# Reading an antibody interface on a MoaD/ThiS family protein

The target is a MoaD/ThiS family protein from Shimia, or possibly one domain of it.

Target sequence: MVDVTLWSSMRRFADGQETVSVAGNTVGEVLQNLVTSYPGLEPVIEDGASLAVNGEYAGDSLQMEIKEGDEVFLLQRVRGG

Our starting binder is an antibody Fv: VH: EVQLQQSGAELVRPGALVKLSCKASGFTFRRSEVHWVKQRPEQGLELIGWIKPATGKTIYDPKFQDKASITADTSSNTAYLQLSSLTSEDTAVYYCARRTVLQKTYWGQGTTLTVSS VL: DIKMTQSPSSMSASLGESVTITCKASRDIYKSLSWYQQKPWKSPKTLIYYSNRLMDGVPSRFSGSGSGQDYSLTISSLESDDTATYYCLQGYGDLVTFGSGTKLELK

Here is the predicted structure of the unmutated complex.
Amino acid sequence: MVDVTLWSSMRRFADGQETVSVAGNTVGEVLQNLVTSYPGLEPVIEDGASLAVNGEYAGDSLQMEIKEGDEVFLLQRVRGG
Amino acid sequence: EVQLQQSGAELVRPGALVKLSCKASGFTFRRSEVHWVKQRPEQGLELIGWIKPATGKTIYDPKFQDKASITADTSSNTAYLQLSSLTSEDTAVYYCARRTVLQKTYWGQGTTLTVSS
Amino acid sequence: DIKMTQSPSSMSASLGESVTITCKASRDIYKSLSWYQQKPWKSPKTLIYYSNRLMDGVPSRFSGSGSGQDYSLTISSLESDDTATYYCLQGYGDLVTFGSGTKLELK
Repeated sequence: MVDVTLWSSMRRFADGQETVSVAGNTVGEVLQNLVTSYPGLEPVIEDGASLAVNGEYAGDSLQMEIKEGDEVFLLQRVRGG
Repeated sequence: EVQLQQSGAELVRPGALVKLSCKASGFTFRRSEVHWVKQRPEQGLELIGWIKPATGKTIYDPKFQDKASITADTSSNTAYLQLSSLTSEDTAVYYCARRTVLQKTYWGQGTTLTVSS
Repeated sequence: DIKMTQSPSSMSASLGESVTITCKASRDIYKSLSWYQQKPWKSPKTLIYYSNRLMDGVPSRFSGSGSGQDYSLTISSLESDDTATYYCLQGYGDLVTFGSGTKLELK
């Protein structure tokens, strides 16, 4: 349905896969379904990871739409400390 | 793991101002939304408003826009609810609740506010 | 403004029975619905989030279902400890809104 590319540090929660496929039409739905399929992602998502959709970082915008064929990444927020 | 500890019961006079606190423990305070909920005796739950601590963004239910002020201090992981011009209608239990991006909800223990002349 | 219509407002049931509480939203809330249990003099306890996901530590005899505008909480194998008021909440809109509550009493 929607292909989500994971940063390397997250792949251990998805059997080492670089890209996983989940259902969903919004950022919020995709995040929920990622956790359903890969429970190990839950702490990462709750700690600050979110989606980028076609280069636009969603942050906490759970209602941002996602369509089939969109380029979707799960990104960890990078911080200076 | 996340615990919400609310400040103690308050007994105040009409017309006064009170500031209630909600201290979170845990590393996700900045990500969460902190909601304040009012419950009058033997009545249901009603939202006052919420704050996103990372940005300071607040949204209020219109009924409380002139009554309540919600703030947060990320250095102490504490959210605050200030209520002004208190009347007997403000006598209630006030809950804080943390909602995560996955929509899990963690509730504080509640603070009883009594407005009495 | 998203209104939640919760029913019934109160009910009685026997130990071991199954009951269902419903909430209807005034618009599609895309499964952004939670269920809470509140006992007298205590804060609410989260049972279900995202329509059907069980909060950690909640017994599996509690289950949620629904999508779109129509949602339900089912409690199977009722125990005396289930005497409480149950609330739904929609979390889709900018402002969350609660159902009016369902008071459940065990006979």

The site spans helical residues between G28 and D47, the strand residue S50, and loop residues including G48, D60, L62 and Q63. Binder residues carry H: (heavy chain) or L: (light chain), while target residues have no prefix. Numbering is sequential along each chain.

Every structure and binding change here is computed, not measured at the bench. Each mutant is built on the reference, the best design so far, and replaces it only if predicted to be better.

## 1. L:Y92S

Problem: Could L:Y92S, in CDR-L3, cost the binder some grip?

Solution: No, the predicted grip tightens. Tyrosine packs against Q63. Serine keeps the backbone hydrogen bond to Q63 and trades the packing for another hydrogen bond, suggesting that a small polar group suits this amide. Elsewhere, L:K31 gains a salt bridge to E29, though L:R53 loses its hydrogen bond to Q32. This becomes the reference.

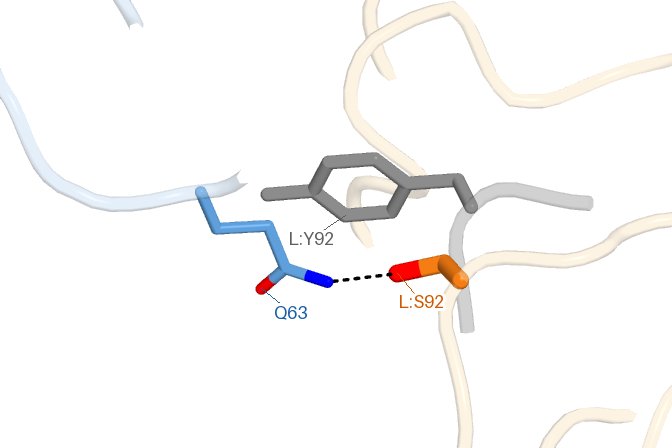
L:Y92S beside Q63, with the old side chain gray, the new one orange and target residues blue. The close-ups each come from a single predicted structure, whose polar contacts are dashed; some don't hold up in repeat predictions, and the text doesn't count them.

## 2. H:K52Y

Problem: Is H:K52Y, in CDR-H2, worth synthesizing for tighter binding?

Solution: No, it is predicted to bind far worse. Lysine forms a salt bridge with D60, which neutral tyrosine cannot replace. The mutant has no reliable pose, so blaming the lost charge is an inference.

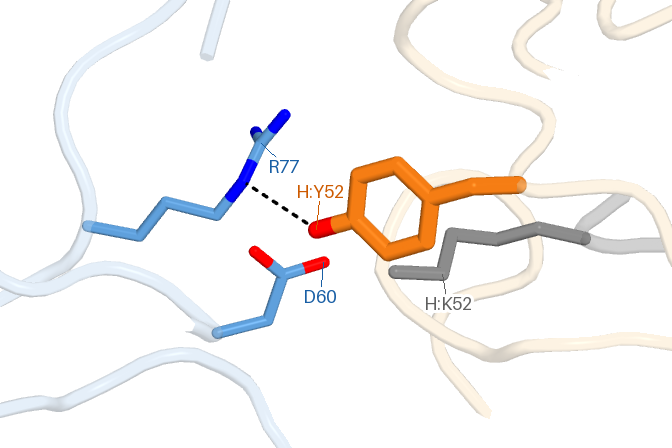
H:K52Y with target residues D60 and R77.

## 3. H:F29Y and L:S32M

Problem: Is pairing H:F29Y in CDR-H1 with L:S32M in CDR-L1 enhancing, neutral or detrimental?

Solution: Enhancing, by prediction. Neither original residue touches the target consistently. Now tyrosine rests against P43 and E46, methionine reaches L62 and Q63, and new backbone hydrogen bonds form with E46 and D47. The wider footprint plausibly helps, but we cannot credit either substitution alone. Both are carried forward.

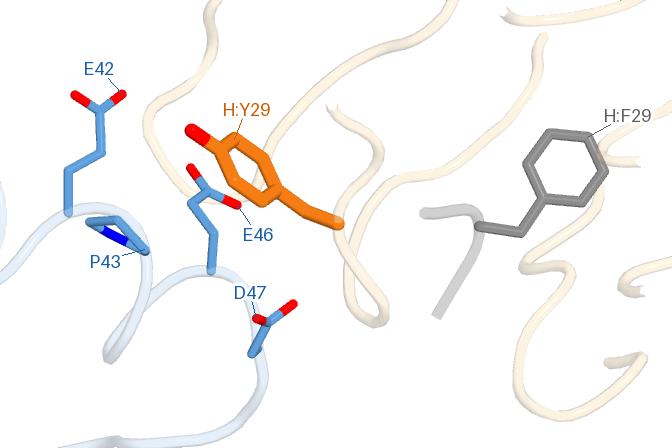
H:F29Y near E42, P43, E46 and D47, with the old binder laid onto the new pose.

## 4. H:L102V

Problem: Does H:L102V, in CDR-H3, give better affinity than the reference?

Solution: No, computed affinity is far poorer. Leucine nestles against L31, Q32, V35 and E42. Valine loses L31, E42 and the backbone hydrogen bond to Q32. One carbon shorter and branched nearer the backbone, it probably cannot fill the same space.

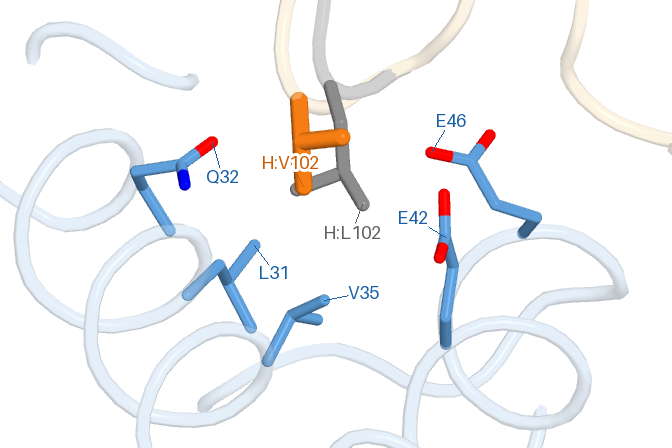
H:L102V with L31, Q32, V35, E42 and E46.

## 5. H:L102Y

Problem: Would the H:L102Y mutant bind less or more avidly than the reference?

Solution: Far less avidly, the prediction says. Leucine's packing gives way to no trustworthy pose at all. A rigid ring tipped with a hydroxyl may be too large or too polar beside L31 and V35.

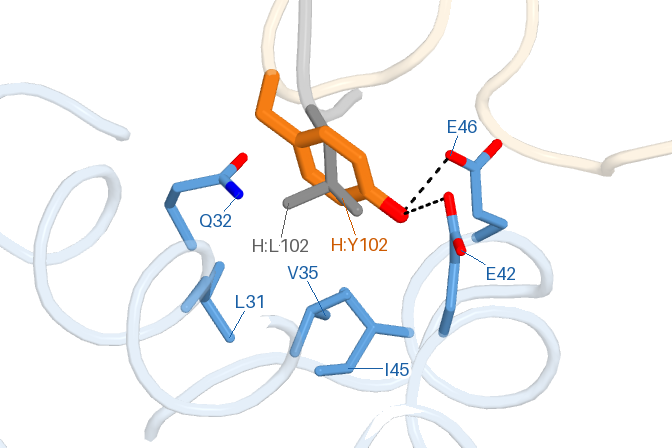
H:L102Y among L31, Q32, V35, E42, I45 and E46.

## 6. L:R53W

Problem: How does L:R53W, in CDR-L2, alter the interaction?

Solution: The modelled interaction is greatly diminished. Arginine lies against Q32 and hydrogen-bonds to N33 and T36. Tryptophan touches Q32 and N33 but makes neither bond, and CDR-H3 loses packing too. This polar helix face seems to prefer a flexible hydrogen-bond donor.

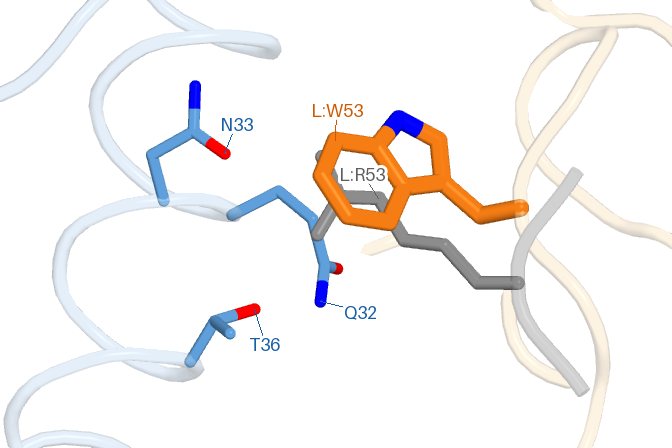
L:R53W beside Q32, N33 and T36.

## 7. H:F27L

Problem: Might H:F27L, in CDR-H1, loosen the binder's hold?

Solution: No, the predicted hold stays about the same. Neither phenylalanine nor leucine makes lasting contact with the target, so the interface probably has little to lose. The reference stands.

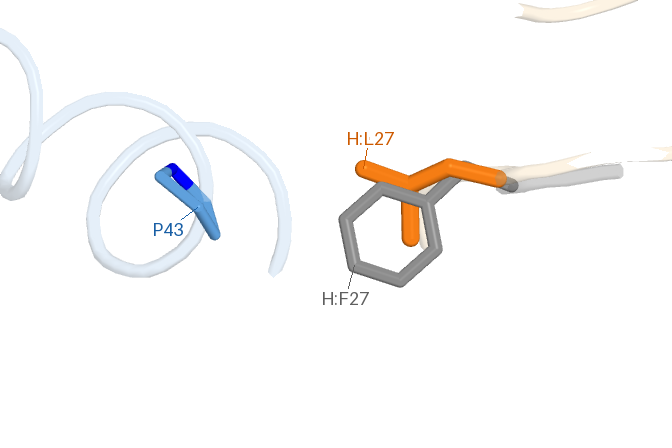
H:F27L shown with target residue P43.

## 8. H:V101L and H:L102V

Problem: If we want tighter binding, should we make H:V101L together with H:L102V in CDR-H3?

Solution: No, the pair is expected to bind far worse. Leucine at H:101 keeps L62 and the backbone bond to E46 but stops packing against E46. Valine at H:102 gives up L31, V35 and E42. Since H:L102V alone is very damaging, it could explain the loss, and the larger neighbor does not rescue it.

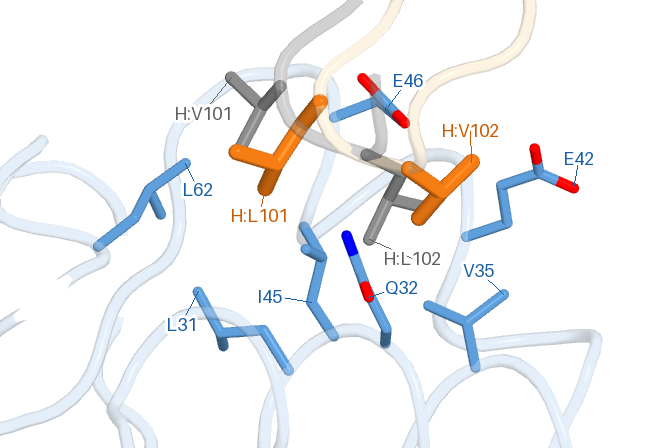
H:V101L and H:L102V with L31, Q32, V35, E42, I45, E46 and L62.

## 9. H:R31I

Problem: How would you classify H:R31I, in CDR-H1: enhancing, neutral or detrimental?

Solution: Detrimental to predicted affinity. Arginine hydrogen-bonds to the backbone of I45, A49 and G59 and forms a salt bridge with D60. Isoleucine merely leans on D47. Backbone oxygens and a carboxylate call for donors, and a hydrocarbon side chain has none.

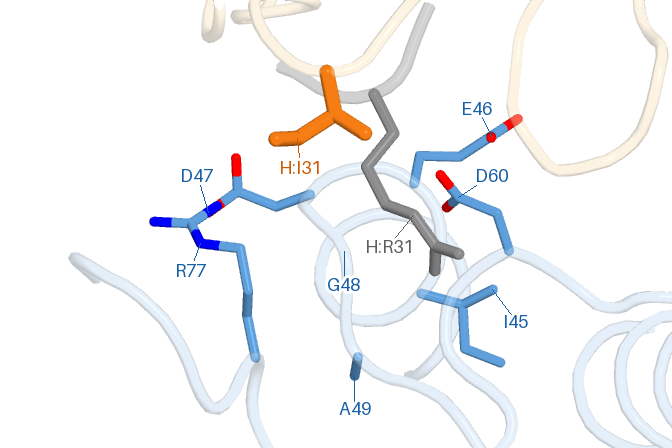
H:R31I with I45, E46, D47, G48, A49, D60 and R77.

## 10. H:V101F

Problem: Does H:V101F, in CDR-H3, improve on the reference's affinity?

Solution: Yes, computed affinity is better. Valine packs against E46 and L62. Phenylalanine spans I45, D60 and L62 while keeping the backbone bond to E46, and H:R31 gains a hydrogen bond to S50. The ring likely covers this partly hydrophobic patch more fully. This is our new reference.

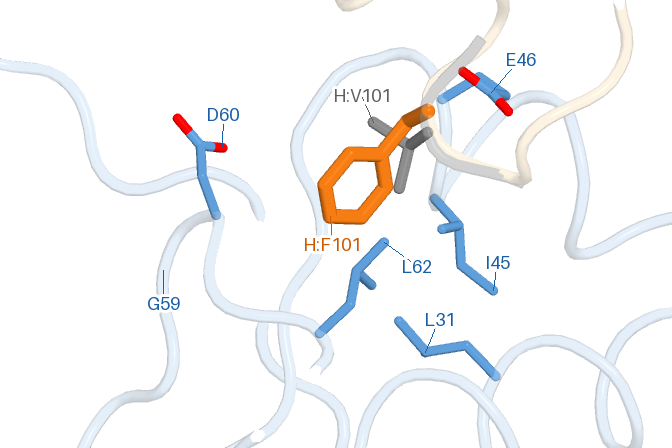
H:V101F among L31, I45, E46, G59, D60 and L62.

## 11. H:R31Y and L:M32S

Problem: With H:R31Y in CDR-H1 and L:M32S in CDR-L1, is binding less or more avid?

Solution: Far less avid in the prediction. Tyrosine lies against D47, G48 and R77 but loses arginine's hydrogen bonds and salt bridge. Serine gives up methionine's contact with L62. Mutant 9 makes the missing arginine a likely contributor, but we cannot apportion the loss.

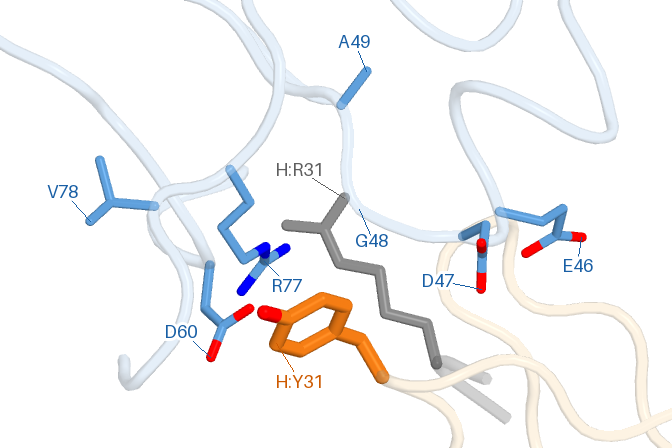
H:R31Y with E46, D47, G48, A49, D60, R77 and V78.

## 12. H:Y29E

Problem: What does H:Y29E, in CDR-H1, do to the interaction?

Solution: It leaves the modelled interaction essentially unaltered. Glutamate still touches E46 but loses tyrosine's contact with P43 and brings negative charge close to E46. We might expect a penalty, and the contacts do not explain its absence. We keep tyrosine.

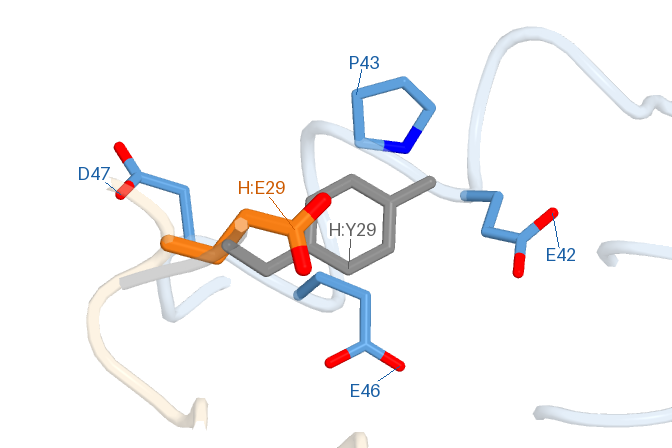
H:Y29E near E42, P43, E46 and D47.

## 13. H:L102F

Problem: Could H:L102F, in CDR-H3, weaken the grip?

Solution: Yes, the predicted grip loosens. Phenylalanine retains all of leucine's contacts and adds E42, so contacts alone do not explain this. Taken with valine and tyrosine, it suggests that leucine's shape matters more than bulk.

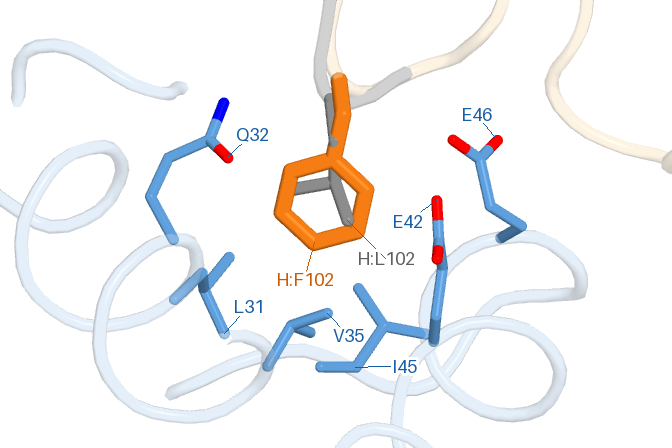
H:L102F among L31, Q32, V35, E42, I45 and E46.

## 14. H:R30K

Problem: Would H:R30K, in CDR-H1, repay synthesis in a search for tighter binding?

Solution: Probably not, as predicted binding looks unchanged. Arginine touches D47 and the like-charged R77. Lysine leaves R77, stays against D47 and adds a backbone hydrogen bond there. Either basic residue seems acceptable, and arginine stays.

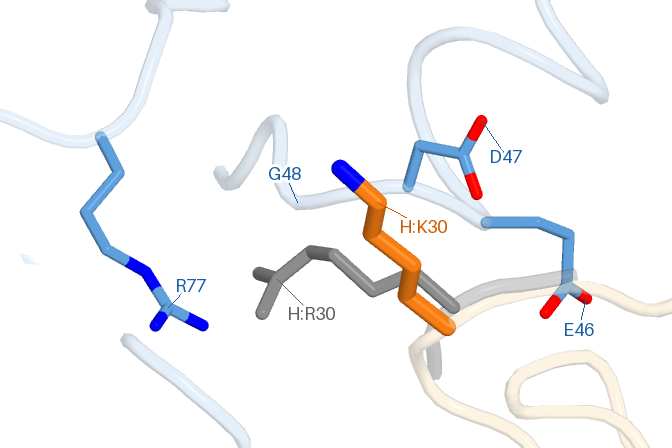
H:R30K with E46, D47, G48 and R77.

## 15. L:M32I

Problem: Is L:M32I, in CDR-L1, enhancing, neutral or detrimental?

Solution: Neutral, as computed. Isoleucine packs against L62 just as methionine does, so either hydrophobic side chain appears to serve. Methionine remains.

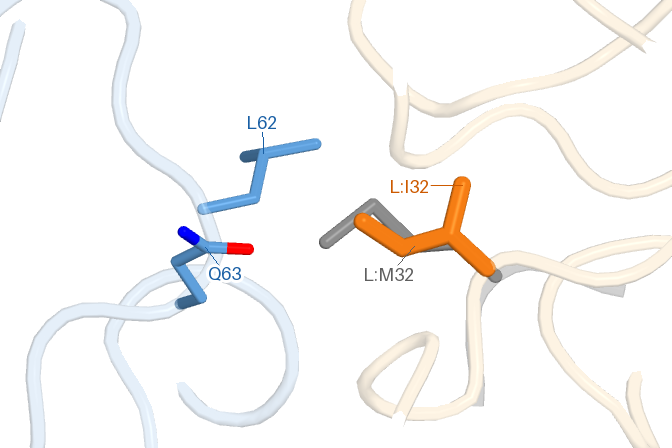
L:M32I beside L62 and Q63.

## 16. H:F101E

Problem: Does H:F101E, in CDR-H3, offer higher affinity than the reference?

Solution: No, predicted affinity is poorer. Glutamate keeps L62 and the backbone bond to E46, but loses the ring's packing against I45 and D60 and puts a negative charge near D60. Lost coverage and repulsion probably both contribute.

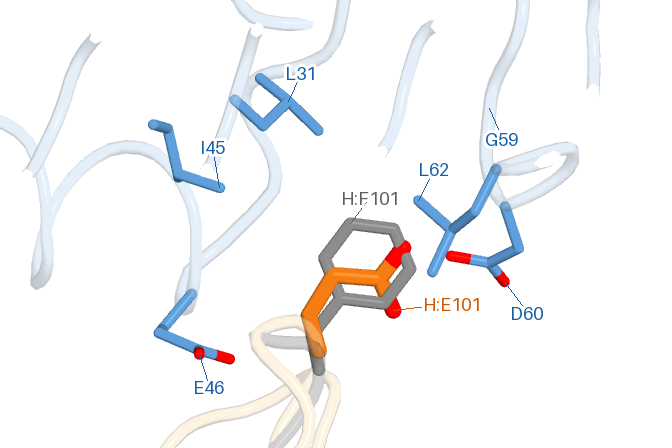
H:F101E among L31, I45, E46, G59, D60 and L62.

## 17. L:Y49F and L:Y50W

Problem: Do L:Y49F in the framework and L:Y50W in CDR-L2 together make binding less or more avid?

Solution: About equally avid, by prediction. Either ring at L:49 only grazes Q32. At L:50, tryptophan keeps tyrosine's packing against G28, E29 and Q32 and adds L62, but loses the hydrogen bond to the E29 backbone. These changes may offset each other. Neither substitution is kept.

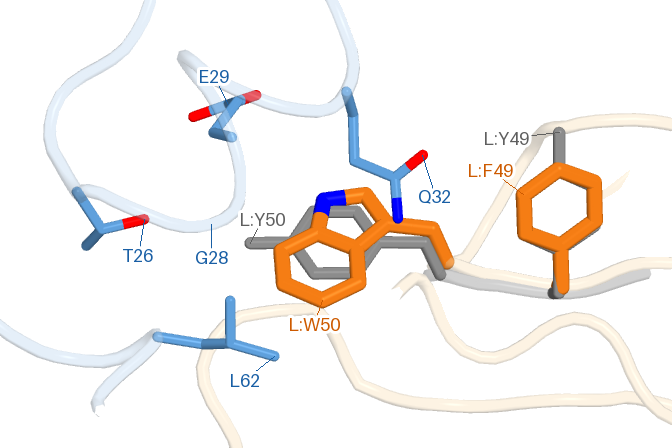
L:Y49F and L:Y50W with T26, G28, E29, Q32 and L62.

## What this target wants

The best design is mutant 10, carrying H:F29Y, H:V101F, L:S32M and L:Y92S. It has a confidently modelled interface and is predicted to bind far better than the start.

Final sequences: VH: EVQLQQSGAELVRPGALVKLSCKASGFTYRRSEVHWVKQRPEQGLELIGWIKPATGKTIYDPKFQDKASITADTSSNTAYLQLSSLTSEDTAVYYCARRTFLQKTYWGQGTTLTVSS VL: DIKMTQSPSSMSASLGESVTITCKASRDIYKMLSWYQQKPWKSPKTLIYYSNRLMDGVPSRFSGSGSGQDYSLTISSLESDDTATYYCLQGSGDLVTFGSGTKLELK

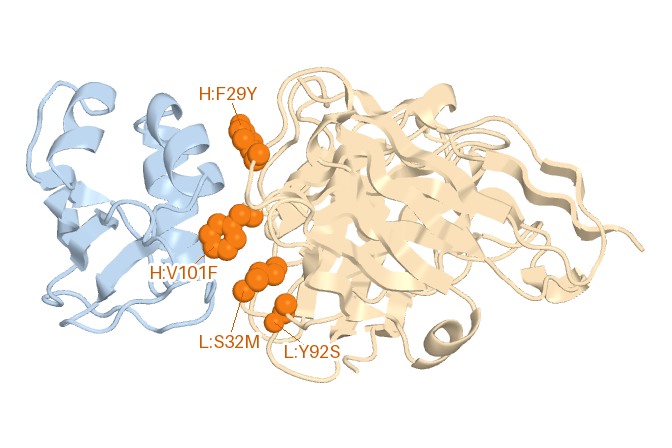
The final complex, with the target pale blue, the binder pale orange and side chains that differ from the start as orange spheres.

The predictions favor a hydrophobic core in CDR-H3: leucine at H:102 against L31, V35 and I45, and phenylalanine at H:101 across I45 and L62. Around it they favor basic residues, with H:R31 bonding to target backbone, H:R31 and H:K52 pairing with D60, and L:R53 bonding to N33 and T36. H:K104 and L:K31 add salt bridges to E42 and E29, though neither is tested by substitution.

At the margins, serine is preferred to tyrosine at L:92, and L:32 accepts methionine or isoleucine. H:27, H:29, H:30 and the L:49 and L:50 pair tolerate the changes tried. The predictions argue against shrinking or enlarging H:L102, putting an acid at H:101, and trading H:R31, H:K52 or L:R53 for hydrophobic or aromatic side chains.